Q: Which surface of the target does this antibody Fv cover? The target is HypA, a hydrogenase maturation nickel metallochaperone from the Terrabacteria group.

Target sequence: MHELAAAQDVLKVVLETAQAQRARRVTAISLKVGRLYAIDQIESLIAALASGTIAEGARLEIEAVPGPGLAVESLEVE

Starting binder: VH: EVQLQQSGPELVKPGASVKVSCKASGYTFTYYAQYWVKQNHGESLEWIAYIQLDTGFTFYNQKFQGKATVTLDKSSSTAFMHLNSLTSEDSAVYYCARFTYFNKFWGQGTLVTVSA VL: QAVVTQESALTTSPGETVTLTCRSSTGAIDAVDSVNWVQEKPDHLFSGLIGVNFDRAPGVPARFSGSLTGDKAVLTITGAQTEDEAIYFCALTYLGVYVFGGGTKLTVL

A: It covers two helical stretches, a loop and a short piece of strand. All structures and outcomes here are computed predictions, unconfirmed by experiment. Numbering is sequential along each chain. HC and LC mark the binder's heavy and light chains, and unprefixed residues belong to the target.

Q: Take glutamine in place of LC Asp30, tyrosine in place of LC Ser34 and histidine in place of LC Leu95. Which binds more strongly, candidate or starting design?

A: The starting design is predicted to, by far. There, LC Leu95 nestles against Gln8, Leu11 and Lys12, LC Ser34 meets Thr53, and LC Asp30 grazes Gln19. The candidate has no reliable pose, so the cause is unclear.

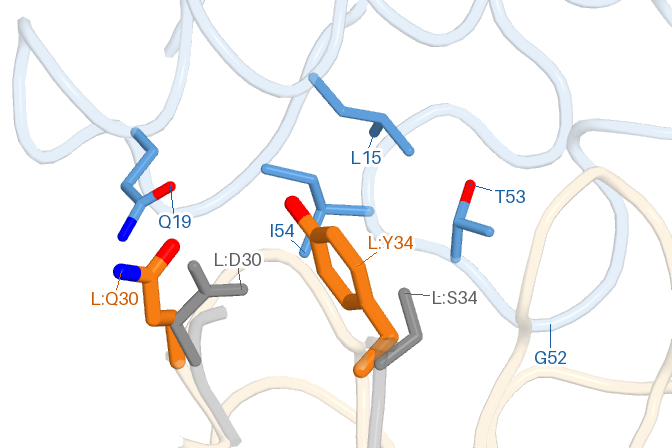
LC Tyr34 and LC Gln30 are overlaid on the earlier pose near Gln19 and Thr53, with old side chains gray, new ones orange and target residues blue. Only one of the repeated predictions is pictured each time, with dashes for its possible hydrogen bonds; the description keeps to bonds found in a majority of the models.

Q: Is affinity gained or lost with tryptophan in place of HC Tyr35, glutamate in place of LC Tyr94, methionine in place of LC Leu95 and leucine in place of LC Gly96?

A: Predicted affinity falls sharply, leaving no dependable pose. Originally HC Tyr35 rests on Ser51, while LC Tyr94 and LC Gly96 brush Lys12 and Leu49. Remodelling LC Leu95 and both neighbours may spoil their fit against the helices.

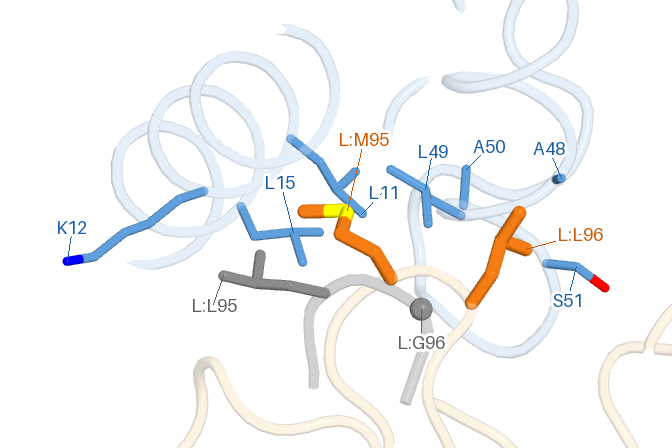
LC Met95 and LC Leu96 are overlaid on the earlier pose near Leu11, Lys12 and Leu49.

Q: With serine in place of HC Tyr32, valine in place of HC Phe57 and histidine in place of LC Thr93, is binding tightened or loosened?

A: Tightened, by prediction, so this becomes the parent sequence, the base for further mutations. The smaller HC Val57 keeps Ser44 and Ala48 but gives up Leu45. LC His93 skims Leu49 and the Ser51 loop, and HC Ser32, like the tyrosine, makes no lasting contact. Elsewhere, LC Val52 gains Thr53 and HC Tyr50 stops packing against Ala48. No single mutation can take the credit.

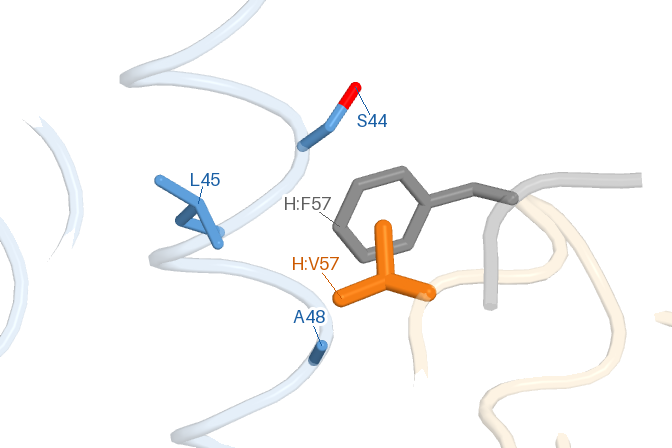
Valine in place of HC Phe57 appears with Ser44, Leu45 and Ala48.

Q: Should I expect proline in place of HC Tyr101, lysine in place of LC Ser34 and tyrosine in place of LC Asn53 to change binding?

A: Expect a large change for the worse, with no trustworthy pose. In the parent sequence, HC Tyr101 hydrogen-bonds to Glu56 through its backbone, while LC Ser34 and LC Asn53 bond to the backbones of Gly52 and Arg24. Proline lacks a backbone NH, and the longer light-chain residues may not fit so close to the target.

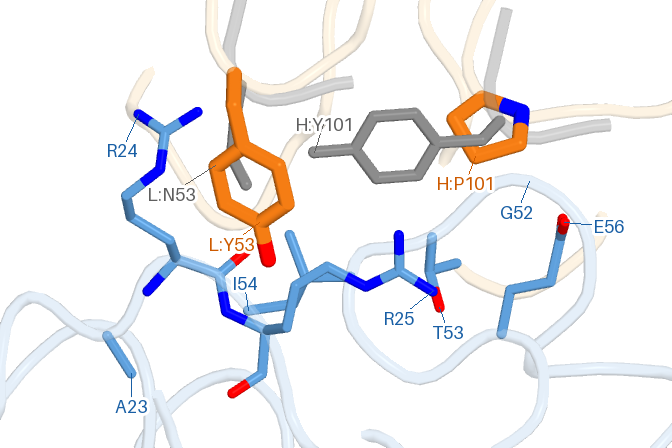
HC Pro101 and LC Tyr53 are overlaid on the earlier pose near Arg24, Arg25 and Glu56.

Q: Would glutamine in place of HC Thr100, glutamate in place of LC Ser34 and leucine in place of LC Gly96 hurt the binder's grip?

A: Yes, predicted binding weakens greatly. HC Thr100 and LC Ser34 lie by Gly52, and LC Gly96 by Leu49. Every replacement is larger, so crowding is plausible, though there is no credible pose to confirm it.

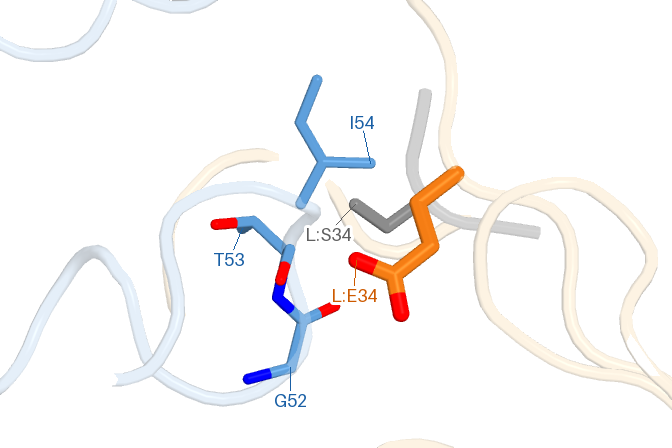
LC Glu34 is overlaid on the earlier pose near Gly52, Thr53 and Ile54.

Q: Choose beneficial, detrimental or neutral for arginine in place of HC Tyr50, serine in place of HC Phe99, lysine in place of HC Tyr101 and glutamate in place of LC Asp30.

A: Strongly detrimental, as modelled, with the binder's placement uncertain. HC Tyr50 otherwise bonds to the Ala48 backbone, HC Phe99 covers Gly52, and HC Tyr101 leans on Arg25. Removing these rings probably costs packing, and lysine may repel Arg25.

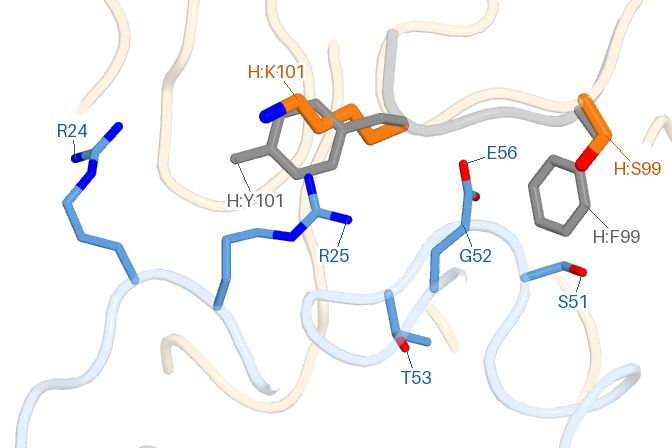
HC Lys101 and HC Ser99 are overlaid on the earlier pose near Arg25, Gly52 and Glu56.

Q: Rank this against the parent sequence: histidine in place of HC Gln52, asparagine in place of HC Thr55, serine in place of HC Thr100 and asparagine in place of LC Phe54.

A: The candidate is predicted to be stronger, and all four mutations carry forward. HC His52 keeps the contact with Ala48, reaches Ala47 and bonds to its backbone. HC Asn55 bonds to the Ser44 backbone, where threonine has no stable contact. HC Ser100 still only grazes the target, and LC Asn54 stays clear. The new bonds along the helix plausibly explain the gain, although neither is isolated.

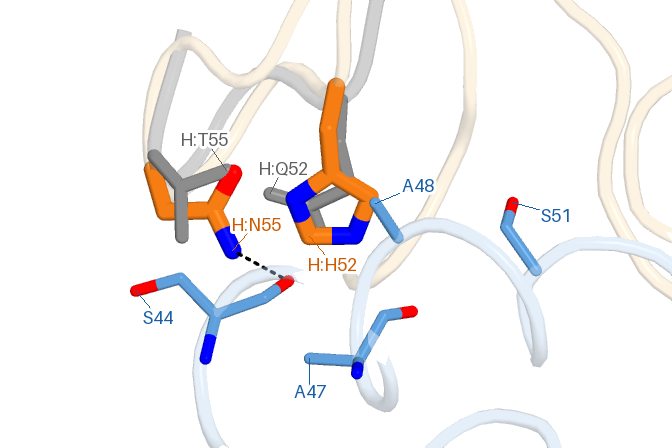
HC His52 and HC Asn55 appear with Ser44, Ala47 and Ala48.

Q: Is affinity gained or lost with isoleucine in place of HC His52, threonine in place of LC Ala31 and phenylalanine in place of LC Val52?

A: It is lost, the prediction says. The isoleucine side chain cannot bond to Ala47, the pose shifts toward Leu45, and HC Asn55 and HC Tyr50 lose their bonds to the helix backbone. LC Phe52 keeps Ile54 but drops Thr53. A new backbone bond from LC Thr31 to Gln19 apparently cannot compensate.

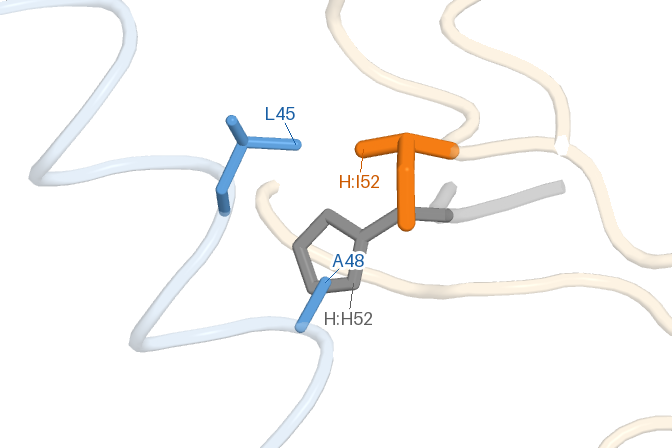
HC Ile52 appears with Leu45 and Ala48, the old binder overlaid on the new pose.

Q: Does binding tighten or loosen with tyrosine in place of HC Phe59, serine in place of LC Asn53 and glutamine in place of LC Leu95?

A: It loosens greatly in the prediction, and no convincing pose emerges. The parent sequence sets HC Phe59 against Leu49, LC Asn53 against Arg24, and LC Leu95 against Gln8 and Leu11. Polar groups may suit those target leucines poorly.

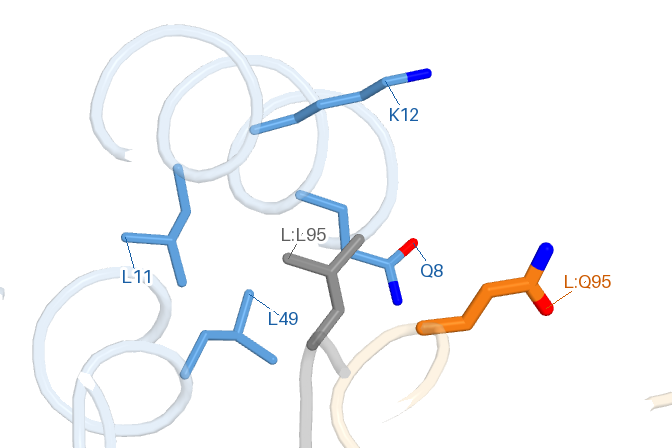
LC Gln95 is overlaid on the earlier pose near Gln8, Leu11 and Lys12.

Q: Should tyrosine in place of HC Phe29 leave binding intact, or change it?

A: Expect a change for the better, and the mutation is kept. Tyrosine adds a hydroxyl capable of hydrogen bonding, but neither residue holds a consistent target contact in this comparison, so the contacts leave the gain unexplained.

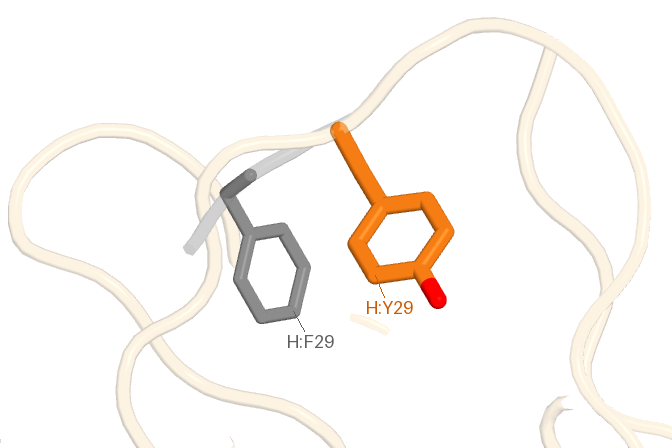
Tyrosine in place of HC Phe29 appears with no target residue near enough to draw.

Q: Would leucine in place of HC Phe102, glycine in place of LC Asn53 and aspartate in place of LC Gly96 hurt the grip?

A: Yes, modelled binding is far weaker, with the pose unresolved. HC Phe102 only brushes Arg25 to begin with. Glycine removes the side chain lying against Arg24, and aspartate would bring charge near the nonpolar Leu49. Either could contribute.

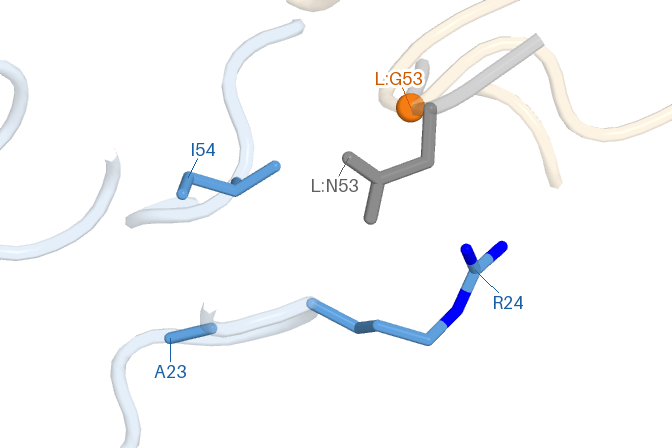
LC Gly53 is overlaid on the earlier pose near Ala23, Arg24 and Ile54.

Q: Which label fits arginine in place of HC Phe59: beneficial, detrimental or neutral?

A: Detrimental, by a wide predicted margin. Phenylalanine sits against Leu4, Ala48 and Leu49, whereas arginine meets Ile39 in a different pose. This lone mutation suggests that the hydrophobic patch accommodates a ring much better than a flexible, charged chain.

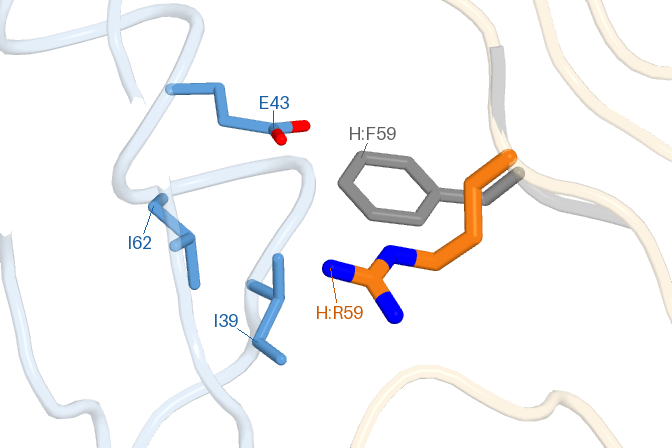
HC Arg59 appears with Ile39, Glu43 and Ile62, the old binder overlaid on the new pose.

Q: Which is stronger, the parent sequence or a candidate with threonine in place of HC Asn55, glutamine in place of HC Val57 and phenylalanine in place of HC Tyr101?

A: The parent sequence, as computed. HC Thr55 still touches Ser44 but lacks the bond to its backbone. HC Gln57 adds its own bond to Ser44 and reaches Leu45, while HC Phe101 preserves tyrosine's contacts with Arg25, Ile54 and Glu56. The missing backbone bond is one possible cause.

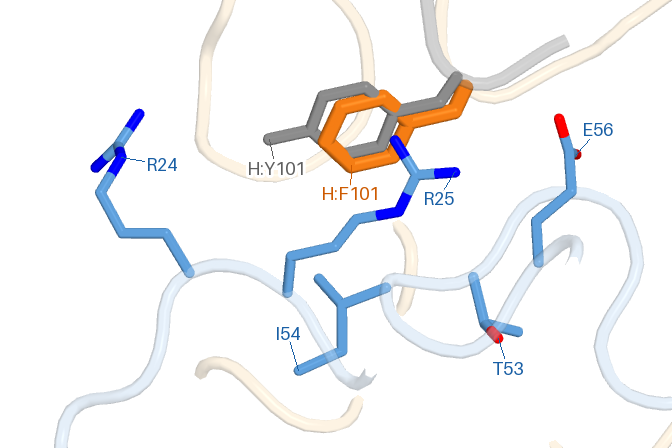
Phenylalanine in place of HC Tyr101 appears with Arg25, Ile54 and Glu56.

Q: Does affinity rise or fall with leucine in place of HC His52, asparagine in place of LC Val32 and leucine in place of LC Tyr98?

A: Predicted affinity falls steeply. LC Asn32 abandons valine's packing against Leu15 and Glu16, HC Leu52 keeps Ala48 but loses Ala47, and HC Asn55 no longer rests on Ser44. Both helical stretches seem less well held. LC Leu98, like the tyrosine, has no lasting contact.

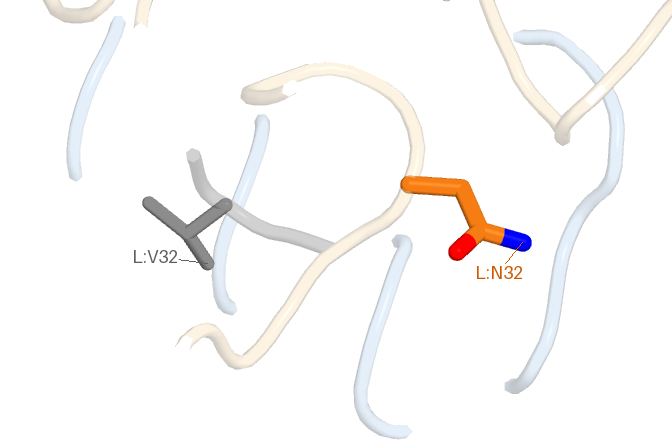
LC Asn32 appears with no target residue nearby, the old binder overlaid on the new pose.

Q: With serine in place of HC Lys104, glycine in place of LC Ala31 and phenylalanine in place of LC Tyr98, is binding tightened or loosened?

A: Tightened, by the look of the prediction, and this becomes the parent sequence. LC Gly31 touches Gln19 more lightly than alanine does, and the other two positions engage the target neither before nor after. Their contacts do not account for the improvement.

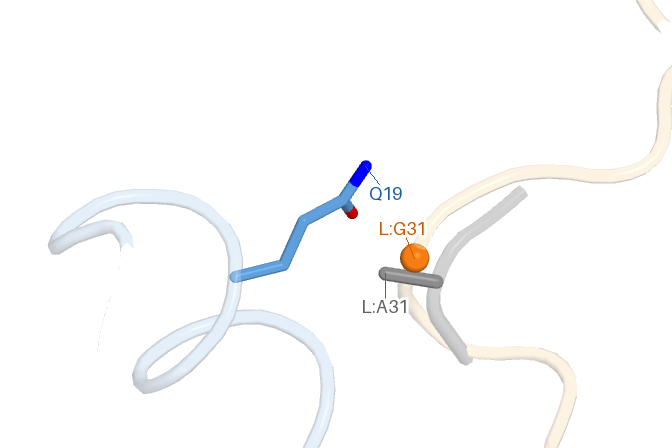
Glycine in place of LC Ala31 appears with Gln19.

Q: Should I expect a change from leucine in place of HC Tyr31, leucine in place of LC Gly31 and serine in place of LC Asn53?

A: Expect binding to stay about the same, so the parent sequence stands. HC Leu31 loses contacts with Ser51 and Gly57, while LC Leu31 engages Gln19 and Ile54 and LC Asp30 gains a bond to Gln19. These may cancel. LC Ser53 still bonds to the Arg24 backbone, so a small polar substitute seems workable here.

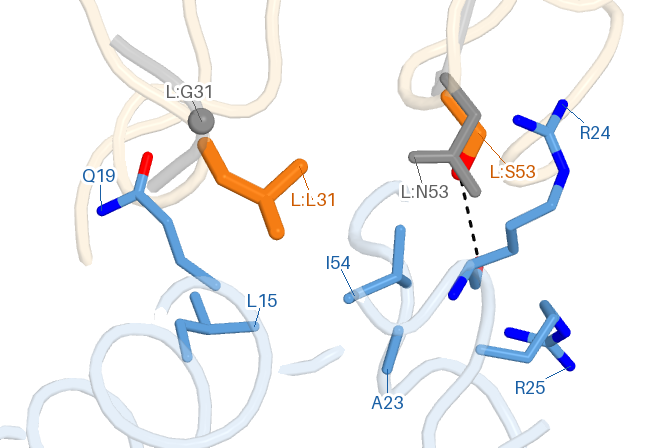
LC Ser53 and LC Leu31 appear with Gln19, Arg24 and Ile54.

Q: Would asparagine in place of HC Ser32, tyrosine in place of HC Asn55 and tryptophan in place of LC Tyr94 hurt the grip?

A: Yes, it is predicted to weaken. HC Tyr55 lies against Ser44 and Ala47 without asparagine's backbone bond. HC Asn32 loses a faint touch on Ser51 and Glu56, and nearby HC Tyr31 and HC Tyr29 lose their bonds to those residues. Gains such as LC Trp94 against Lys12 and Leu15, and HC Tyr50 at Ser51, apparently fall short.

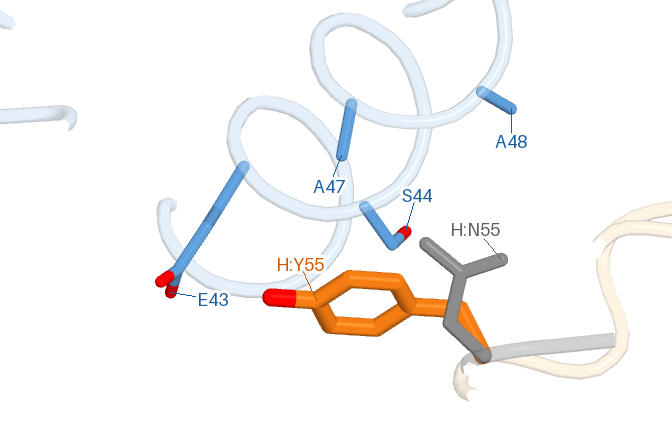
Tyrosine in place of HC Asn55 appears with Ser44 and Ala47.

Q: Choose a label for tyrosine in place of LC His93, phenylalanine in place of LC Leu95 and tyrosine in place of LC Gly96.

A: Heavily detrimental in the prediction, with no settled pose. In the parent sequence, LC His93 bonds to the Ser51 backbone, LC Leu95 fits against Gln8, Leu11 and Lys12, and LC Gly96 skims Leu49. Three bulkier side chains may overfill that space.

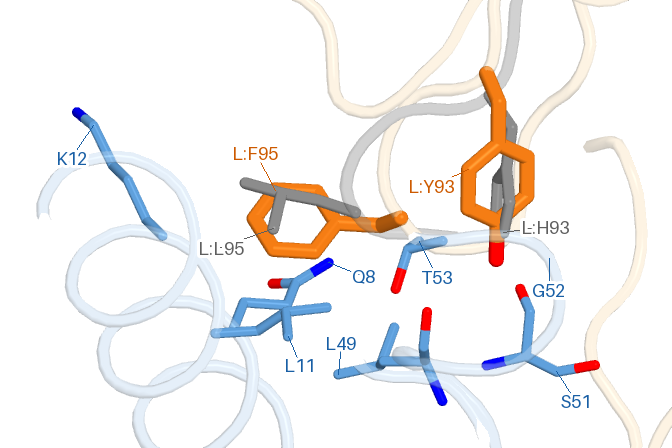
LC Tyr93 and LC Phe95 are overlaid on the earlier pose near Gln8, Leu11 and Ser51.

Q: Which design is best overall?

A: The best is this one: VH: EVQLQQSGPELVKPGASVKVSCKASGYTYTYSAQYWVKQNHGESLEWIAYIHLDNGVTFYNQKFQGKATVTLDKSSSTAFMHLNSLTSEDSAVYYCARFSYFNSFWGQGTLVTVSA VL: QAVVTQESALTTSPGETVTLTCRSSTGAIDGVDSVNWVQEKPDHLFSGLIGVNNDRAPGVPARFSGSLTGDKAVLTITGAQTEDEAIYFCALHYLGVFVFGGGTKLTVL

It carries HC Tyr29, HC Ser32, HC His52, HC Asn55, HC Val57, HC Ser100, HC Ser104, LC Gly31, LC Asn54, LC His93 and LC Phe98. Its predicted binding is far better than the starting design's, and its interface is modelled with confidence.

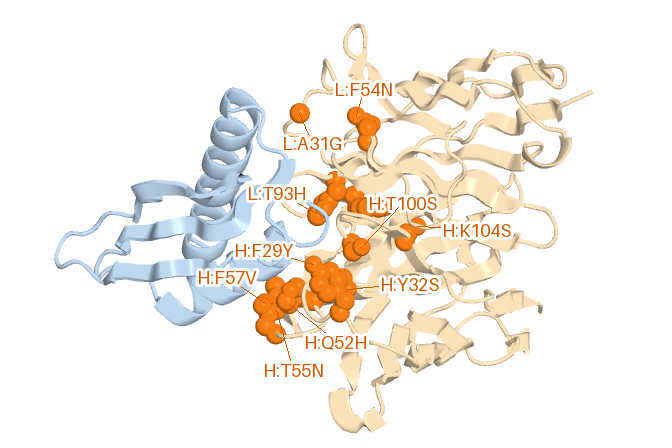
The final complex shows the target in pale blue, the binder in pale orange and the changed side chains as orange spheres.

Q: What does this target want from a binder?

A: The predictions favor nonpolar side chains on its helical leucines: HC Phe59 on Leu4 and Leu49, LC Leu95 on Leu11, and LC Val32 on Leu15. They also favor polar groups that reach its backbone, with HC Asn55 at Ser44, HC Tyr50 at Ala48, LC His93 at Ser51 and LC Asn53 at Arg24. HC His52 covers Ala47 and Ala48, the ring of HC Tyr101 lies on Arg25 and Glu56, HC Tyr29 bonds to Glu56, and LC Asp55 forms a salt bridge with Arg24.

They disfavor arginine in place of HC Phe59. More tentatively, because the mutations come in groups, they disfavor enlarging LC Ser34 or LC Gly96, replacing LC Leu95, making HC His52 aliphatic, and trading bonds to the helix backbone for extra packing.